Designing a nanobody against a Psychroflexus sigma-70 factor

A phenylalanine gives this site its character: it sits on a target helix, with hydrophobic and aromatic nanobody side chains gathered around it. The target is the RNA polymerase sigma-70 factor from Psychroflexus, possibly just one domain of it. Every structure and outcome here is computed, and none is measured.

Target sequence: MKLINLHRDLERDIQDAQQHSQKAQYRLYKRFAPKMLSVCRIYISDFHHAEDVMSTAFVKVFKNLKQYENKGSFEGWVRRIMVTTAIDFLRQKKRIEFSTDVVEQFETVEMPSINEWSVEELQGLIDELPEGYKVVFTMHVIDDYTHKAIAKTLRISEATSRSQLFKAKRLLKTKLETLRSSSHGQV

Starting nanobody: QVQLQESGGGLVQAGGSLRLSCAASGRTEDIFIMGWFRQAPGKEREFVAAVIWETGDTYNADSVKGRFTISRDNAKNTVSLQMNSLKPEDTAVYYCAAREVTFGRSRKYQYWGQGTQVTVSS

In silico complex, binder last:
Amino acid sequence: MKLINLHRDLERDIQDAQQHSQKAQYRLYKRFAPKMLSVCRIYISDFHHAEDVMSTAFVKVFKNLKQYENKGSFEGWVRRIMVTTAIDFLRQKKRIEFSTDVVEQFETVEMPSINEWSVEELQGLIDELPEGYKVVFTMHVIDDYTHKAIAKTLRISEATSRSQLFKAKRLLKTKLETLRSSSHGQV
Amino acid sequence: QVQLQESGGGLVQAGGSLRLSCAASGRTEDIFIMGWFRQAPGKEREFVAAVIWETGDTYNADSVKGRFTISRDNAKNTVSLQMNSLKPEDTAVYYCAAREVTFGRSRKYQYWGQGTQVTVSS
């Protein structure tokens, strides 16, 4: 029937995938893969590694699908699995190192609103961050993780999470200002 | 099925700019990733840039990073490659390609254009 509600199609696909329907799993995968590849790409600068991580994460989604309790959005639940899988990949490469310096007092970092940044500028600058700064910034600013959740996920202190975010924002502000100064002075 | 048609190739002097376009037609809702590849004479085809069709997120090969910009226009079902600061080594046939979501780890592009020649003179 052409007028089937898209929300009903999603719920049916979830139920069928919970019962191990490969066709339903494929429909869910096809529906969410574009957005979830973009999610993984924020954490992982190599496009092919990002897709490998997304594929691994979807295996976990389908293995744990019965645990989805219909609290919050299904997309949000899938997104959380993408992020944790990306972080696991980065940790396996032993590329994430965090500063041991703890900032006891925050200086406010005044940054332009993230909405004022072009998508290309933001992604390019994030790709240049040290991995520890990149992961904390992305989790907190883009994926709405609390510092408590970041600390648990990354196995660091909340103070370290706050310090990494502060340093990430400061570095991004500097890089953005430098990039825009260069762009204005060039043809 | 998806059909791809490139345009915008030509002859340009080193340091110049050129903009390639790729029009997609047919079942364009099936496109997952669209990209550009190039093949110089006597060389293997190499990846240049890609865009995730639905989100617009992009990736450029290191060899063209900072010089080339891929973008999409969903209203026109087109992908463009803005090529700046062109060098003689950028001389190649440029192919537009598209791939669908596939279950598993295959990254083969299923749809290819016929190619457009870009020649960068000294």
């Amino acid at each position: 029937m052409k007028l089937i509600n898209l929300h009903r199609d999603l719920e049916r696909d979830i139920q069928d995938a919970q019962q191990h329907s490969q066709k339903a799993q494929y429909r869910l995968y096809k529906r969410f893969a574009p957005k979830m590849l973009s999610v993984c790409r924020i954490y992982i600068s190599d496009f092919h590694h990002a897709e490998d991580v997304m594929s691994t994460a979807f295996v976990k989604v389908f293995k744990n699908l019965k645990q989805y309790e219909n609290k919050g959005s299904f997309e949000g639940w899938v997104r959380r699995i993408m992020v944790t899988t990306a972080i696991d990949f980065l940790r396996q490469k032993k590329r994430i190192e965090f500063s041991t310096d703890v900032v006891e007092q925050f200086e406010t970092v005044e940054m332009p609103s993230i909405n004022e940044w072009s998508v290309e500028e933001l992604q390019g600058l994030i790709d240049e961050l040290p991995e520890g700064y990149k992961v904390v910034f992305t989790m907190h600013v883009i994926d709405d993780y609390t510092h408590k959740a970041i600390a648990k996920t990354l196995r660091i202190s909340e103070a370290t999470s706050r310090s990494q975010l502060f340093k990430a924002k400061r570095l991004l502000k500097t890089k953005l200002e430098t990039l825009r100064s260069s762009s204005h002075g060039q043809v | 099925q998806v059909q791809l048609q490139e345009s915008g190739g030509g002859l340009v002097q080193a340091g110049g700019s050129l903009r390639l376009s790729c029009a997609a037609s047919g079942r364009t809702e099936d496109i997952f990733i669209m990209g550009w590849f190039r093949q110089a004479p006597g060389k293997e085809r190499e990846f240049v840039a890609a865009v995730i069709w639905e989100t617009g997120d992009t990736y450029n090969a290191d060899s063209v990073k900072g010089r080339f910009t891929i973008s999409r226009d969903n209203a026109k079902n087109t992908v463009s490659l803005q090529m700046n600061s062109l060098k003689p080594e950028d001389t190649a046939v440029y192919y537009c390609a598209a791939r669908e979501v596939t279950f598993g780890r295959s990254r083969k592009y299923q749809y290819w254009g016929q190619g457009t020649q870009v020649t960068v003179s000294s």

Numbering runs sequentially along each chain and follows no antibody scheme. That phenylalanine is target Phe47, met by binder Ile33, Ala50, Ile52 and Tyr59. Nearby, CDR1 and CDR2 cover target Ala33, Pro34, Leu37 and Ser38, while CDR3 reaches target Tyr26, Tyr29, Glu51 and Asp52. Each step makes replacements in the nanobody and is compared with the parent sequence, the best design up to that point.

1. Q: What does D57N do in CDR2? A: Predicted affinity is higher, and this becomes the parent sequence. Asp57 hydrogen-bonds to target Ser38; Asn57 keeps that bond, packs against the serine and also bonds to target Gln123. Binder Thr58 gains hydrogen bonds to target Arg41 and Gln123, although binder Thr55 loses its bond to Ser38. A neutral amide, able to donate as well as accept, may help the loop settle here.

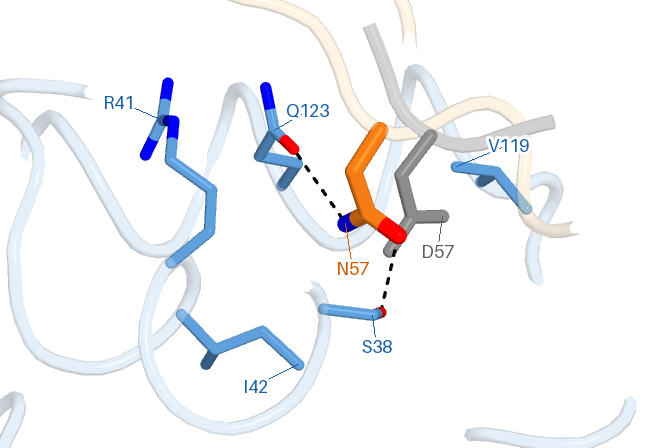
D57N near target Ser38, Arg41 and Gln123, with the old side chain gray, the new one orange and target residues blue. Each close-up shows one of several predicted models, with close polar atoms joined by dashes; the description keeps to bonds found in a majority of the models.

2. Q: How does F32L+F103Y fare? A: Predicted affinity is far lower. In CDR1, Leu32 still touches target Pro34 and Leu37 but misses Ala33, which the phenyl ring reaches, and binder Ile52 loses Pro34. In CDR3, Tyr103 packs on target Tyr26 just as Phe103 does. The thinner packing points to Leu32, though the pair is not separated.

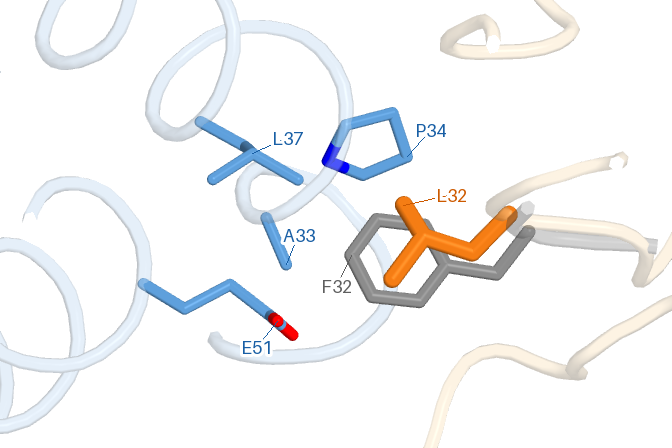
F32L beside target Ala33, Pro34 and Leu37.

3. Q: What follows from V101L in CDR3? A: Predicted affinity is lower. Leucine keeps valine's packing on target Tyr29, Lys30 and Ala33, but the backbone hydrogen bond to target Tyr26 disappears. The longer side chain probably shifts the main chain, and a restored bond from binder Thr55 to target Ser38 does not compensate.

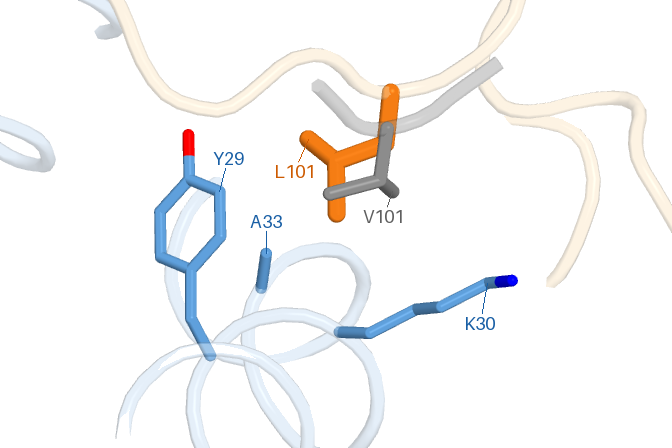
V101L against target Tyr29, Lys30 and Ala33.

4. Q: What about F32I+T102Y? A: The pair gives much lower predicted affinity, and no reliable bound arrangement emerges. In the parent sequence, Phe32 covers target Ala33, Pro34 and Leu37, while Thr102 only grazes target Tyr26 and Tyr29. Losing one ring or crowding in another could be responsible, but there are no trustworthy new contacts to tell us.

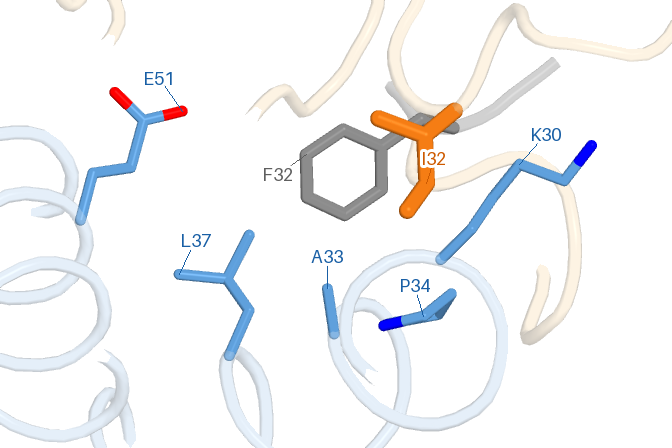
F32I with target Ala33, Pro34 and Leu37.

5. Q: Where does F32L+G56L lead? A: To far lower predicted affinity. In CDR2, Leu56 packs on target Val119, which glycine hardly reaches. Yet Leu32 again misses target Ala33, and binder Ile52 again loses target Pro34. The added contact does not offset whatever the pair costs.

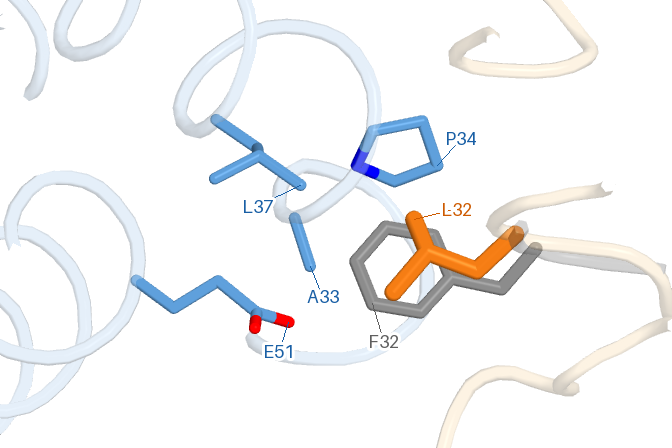
F32L near target Ala33, Pro34 and Leu37.

6. Q: What happens with G56T+G104R? A: Predicted affinity is much lower. Thr56 only brushes target Val119, like the glycine before it, and Arg104 finds no lasting partner where Gly104 skims target Tyr29. Binder Arg105 gains packing on target Ser55. These contacts do not explain the drop; the loops may need backbone shapes that glycine adopts most easily.

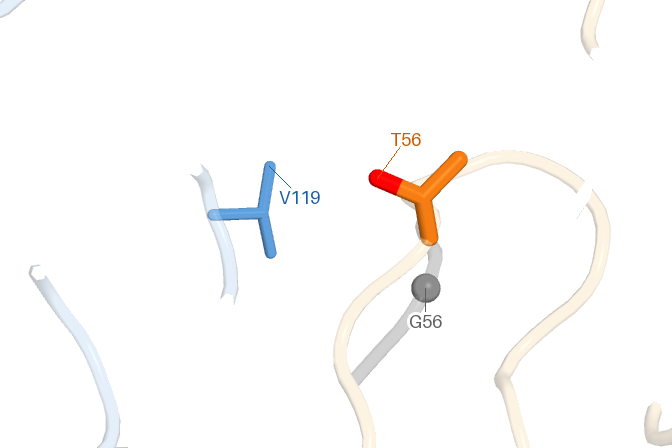
G56T next to target Val119.

7. Q: How does N57D+R105S compare? A: Here predicted affinity is far lower. Asp57 bonds to target Ser38 alone, and both it and binder Thr58 lose their bonds to target Gln123, largely reversing the first step. Ser105 gives up arginine's faint touch on target Ser55 and Thr56, which may add to the cost.

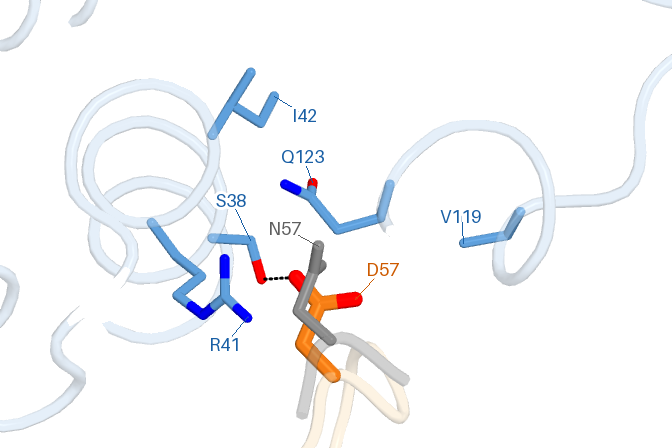
N57D among target Ser38, Arg41 and Gln123.

8. Q: What comes of N57R+T58Q? A: Much lower predicted affinity. Arg57 packs on target Ser38, Ile42 and Gln123 but makes none of asparagine's hydrogen bonds. Gln58 keeps the backbone bonds to target Arg41 and Gln123 while losing threonine's side-chain bond to Gln123. A positive charge near Arg41 may also be unwelcome.

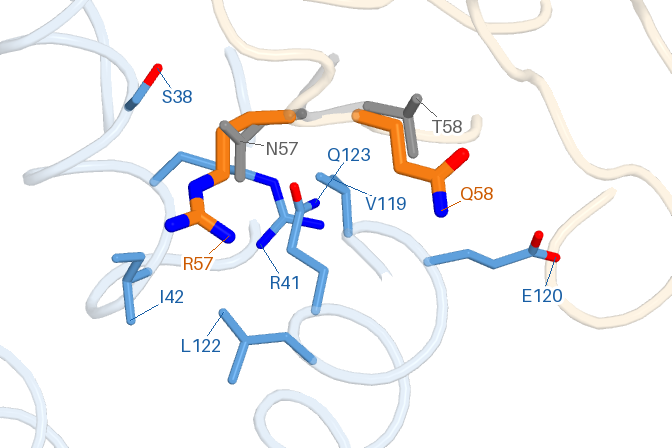
N57R+T58Q with target Ser38, Arg41, Ile42 and Gln123.

9. Q: And T55V+N57S? A: Predicted affinity is lower. Val55 packs on target Pro34 in place of Ser38. Ser57 still bonds to target Ser38 but loses Gln123, presumably because it is too short to span the two.

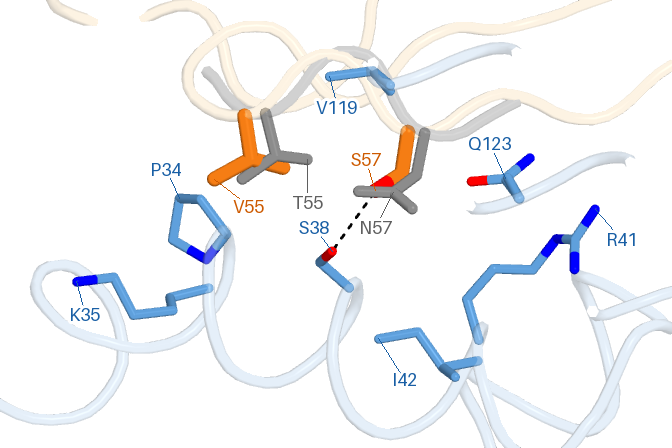
T55V+N57S near target Pro34, Ser38 and Gln123.

10. Q: What is the effect of M34A+T58S? A: Predicted affinity is higher, so both replacements enter the parent sequence. Neither methionine nor alanine at CDR1 position 34 holds a contact with the target. Ser58 keeps threonine's backbone bonds to target Arg41 and Gln123 and its side-chain bond to Gln123. The contacts leave the gain unexplained, and neither replacement can claim it alone.

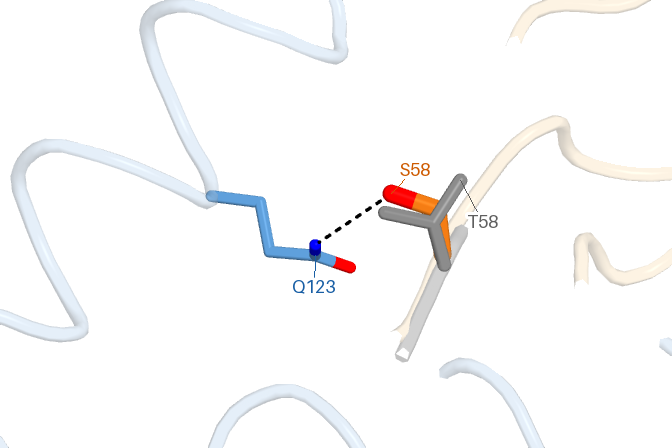
T58S beside target Gln123.

11. Q: How does F32L+S58T turn out? A: Predicted affinity is far lower. Thr58 makes the same bonds as serine, and binder Asp30 gains a salt bridge to target Lys30. Once more, Leu32 misses target Ala33 and binder Ile52 loses target Pro34. Seeing this pattern with different partners suggests that the flat ring matters, although F32L is never tested alone.

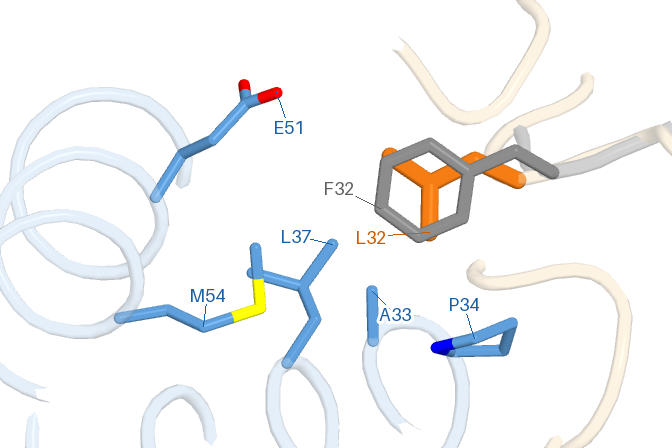
F32L facing target Ala33, Pro34 and Leu37.

12. Q: What does R107K do in CDR3? A: Predicted affinity is about the same, and the parent sequence stands. Arg107 forms salt bridges with target Glu51 and Asp52 and bonds to the backbone of target His48. Lysine loses the Glu51 bridge but keeps the rest and packs on His48. Either long, positive side chain seems to suit this acidic patch.

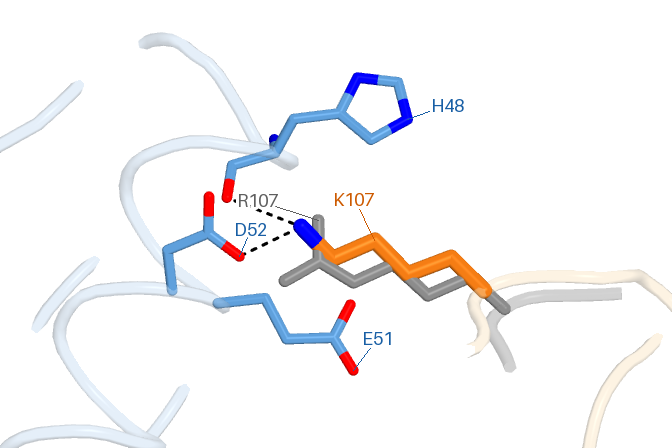
R107K with target His48, Glu51 and Asp52.

13. Q: What about V101M+R107S? A: This time predicted affinity is much lower. Met101 adds packing on target Pro34 but, like leucine, loses the backbone bond to target Tyr26. Ser107, short and uncharged, abandons target His48, Glu51 and Asp52. Binder Ser58 also loses its side-chain bond to target Gln123, so several losses may contribute.

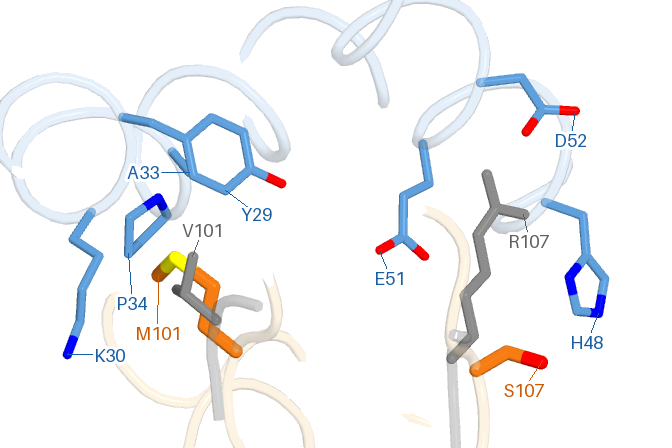
V101M+R107S with target Tyr29, Lys30, Pro34, His48, Glu51 and Asp52.

14. Q: What follows from E54V in CDR2? A: Predicted affinity is essentially unchanged, and glutamate stays. Glu54 packs on target Pro34, which valine scarcely reaches. Neither that contact nor the negative charge appears to count for much.

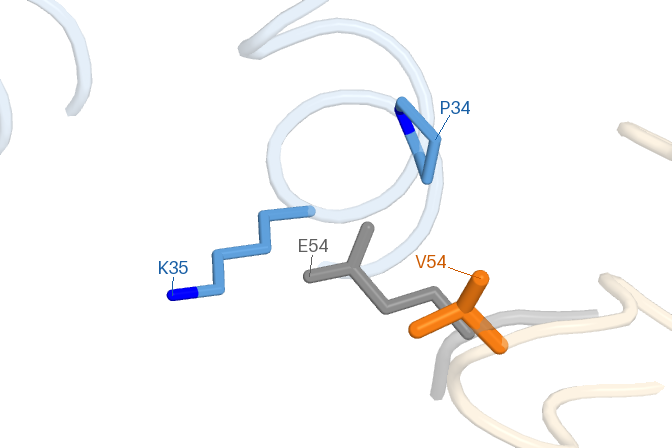
E54V near target Pro34 and Lys35.

15. Q: How does I52V+R107E fare? A: Predicted affinity is far lower, and the prediction settles on no dependable complex. In the parent sequence, Ile52 packs on target Pro34, Leu37, Ser38 and Phe47, and Arg107 pairs with target Glu51 and Asp52. Valine could underfill the first patch and glutamate could be repelled by the second, but both ideas are inferences.

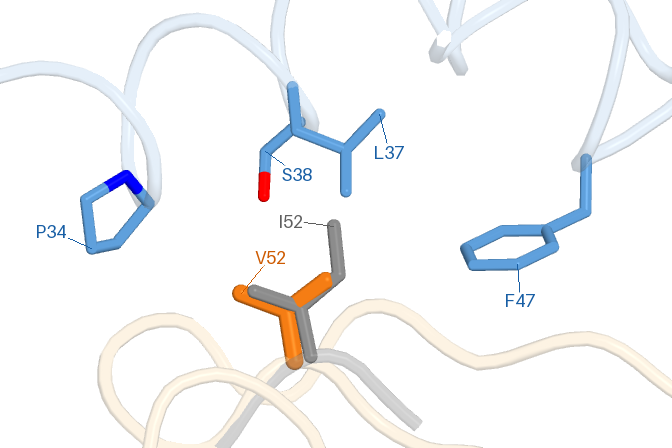
I52V amid target Pro34, Leu37, Ser38 and Phe47.

16. Q: Where does N57F+F103M lead? A: Predicted affinity is higher, and both replacements join the parent sequence. Phe57 trades asparagine's hydrogen bonds for broad packing on target Ser38, Arg41, Ile42, Val119, Leu122 and Gln123, while binder Thr55 bonds to Ser38 again. Met103 keeps target Tyr26 but loses Tyr29, and binder Ile33 loses target Phe47. Filling a partly hydrophobic pocket is the likely benefit, though the ring's share is not isolated.

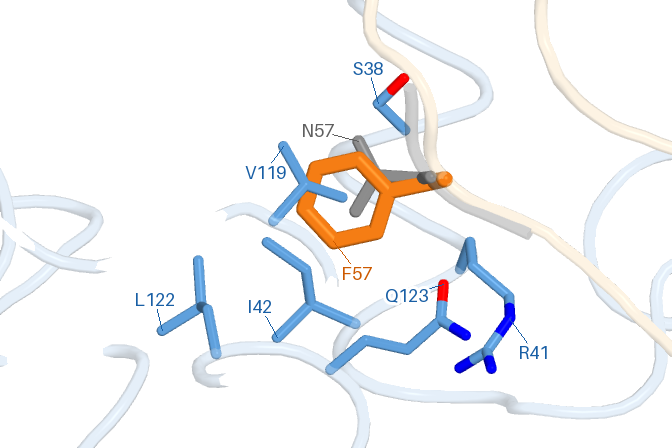
N57F among target Ser38, Arg41, Ile42, Val119, Leu122 and Gln123.

17. Q: What happens with F57D+S58T? A: Predicted affinity is much lower. Of the ring's partners, Asp57 retains only target Ser38, and Thr58 keeps just its backbone bond to target Gln123. Binder Tyr59 loses target Asp46. Binder Asp30 and Ile33 regain target Lys30 and Phe47 respectively, apparently too little to repay the vacated pocket.

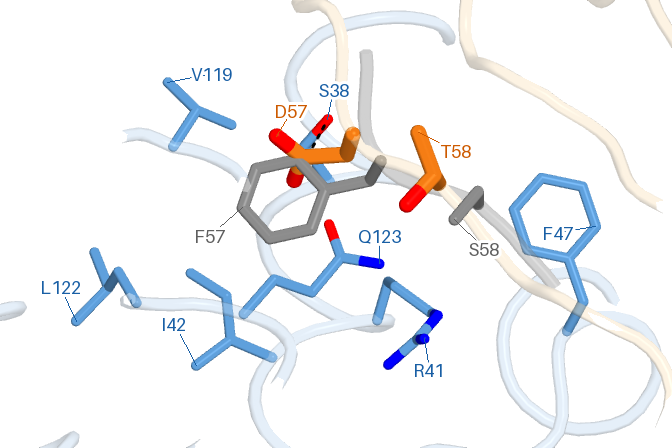
F57D+S58T with target Ser38, Arg41, Ile42, Val119, Leu122 and Gln123.

18. Q: What comes of F57H+S58E? A: Far lower predicted affinity. His57 bonds to target Ser38 and packs on Ile42 and Gln123, but the smaller, more polar ring misses Arg41, Val119 and Leu122. Glu58 keeps the backbone bonds and loses serine's side-chain bond to target Gln123. Either loss may matter.

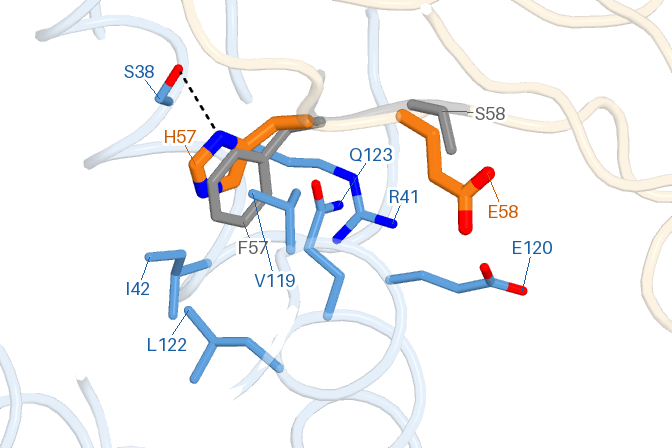
F57H+S58E with target Ser38, Arg41, Ile42, Val119, Leu122 and Gln123.

The best design overall comes from step 16 and carries M34A+D57F+T58S+F103M relative to the start. Its predicted affinity is far higher than the starting nanobody's, and its interface is modelled with confidence.

Final nanobody: QVQLQESGGGLVQAGGSLRLSCAASGRTEDIFIAGWFRQAPGKEREFVAAVIWETGFSYNADSVKGRFTISRDNAKNTVSLQMNSLKPEDTAVYYCAAREVTMGRSRKYQYWGQGTQVTVSS

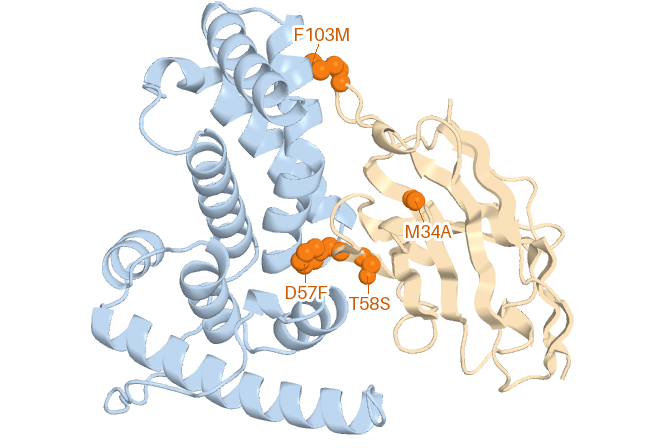
The final complex, with the target pale blue, the binder pale orange and side chains that differ from the start as orange spheres.

What does this target want from a binder? The predictions favor a hydrophobic center, with binder Phe32 over target Ala33, Pro34 and Leu37, and binder Ala50, Ile52 and Tyr59 around target Phe47. At binder position 57 they favor phenylalanine, reaching target Ile42, Val119 and Leu122, with asparagine as a polar alternative; beside it belongs a small hydroxyl side chain at 58, bonded to target Gln123. In CDR3 they favor a compact valine at 101, whose backbone can bond to target Tyr26, and arginine or lysine at 107, joining binder Arg99 at the target's Glu51 and Asp52 patch. Binder position 54 appears tolerant.

The predictions disfavor longer side chains at binder position 101. On the evidence of paired replacements, they also argue against losing the ring at 32, placing a charge at 57, lengthening 58, replacing the glycines at 56 and 104, and removing or reversing the charge at 107.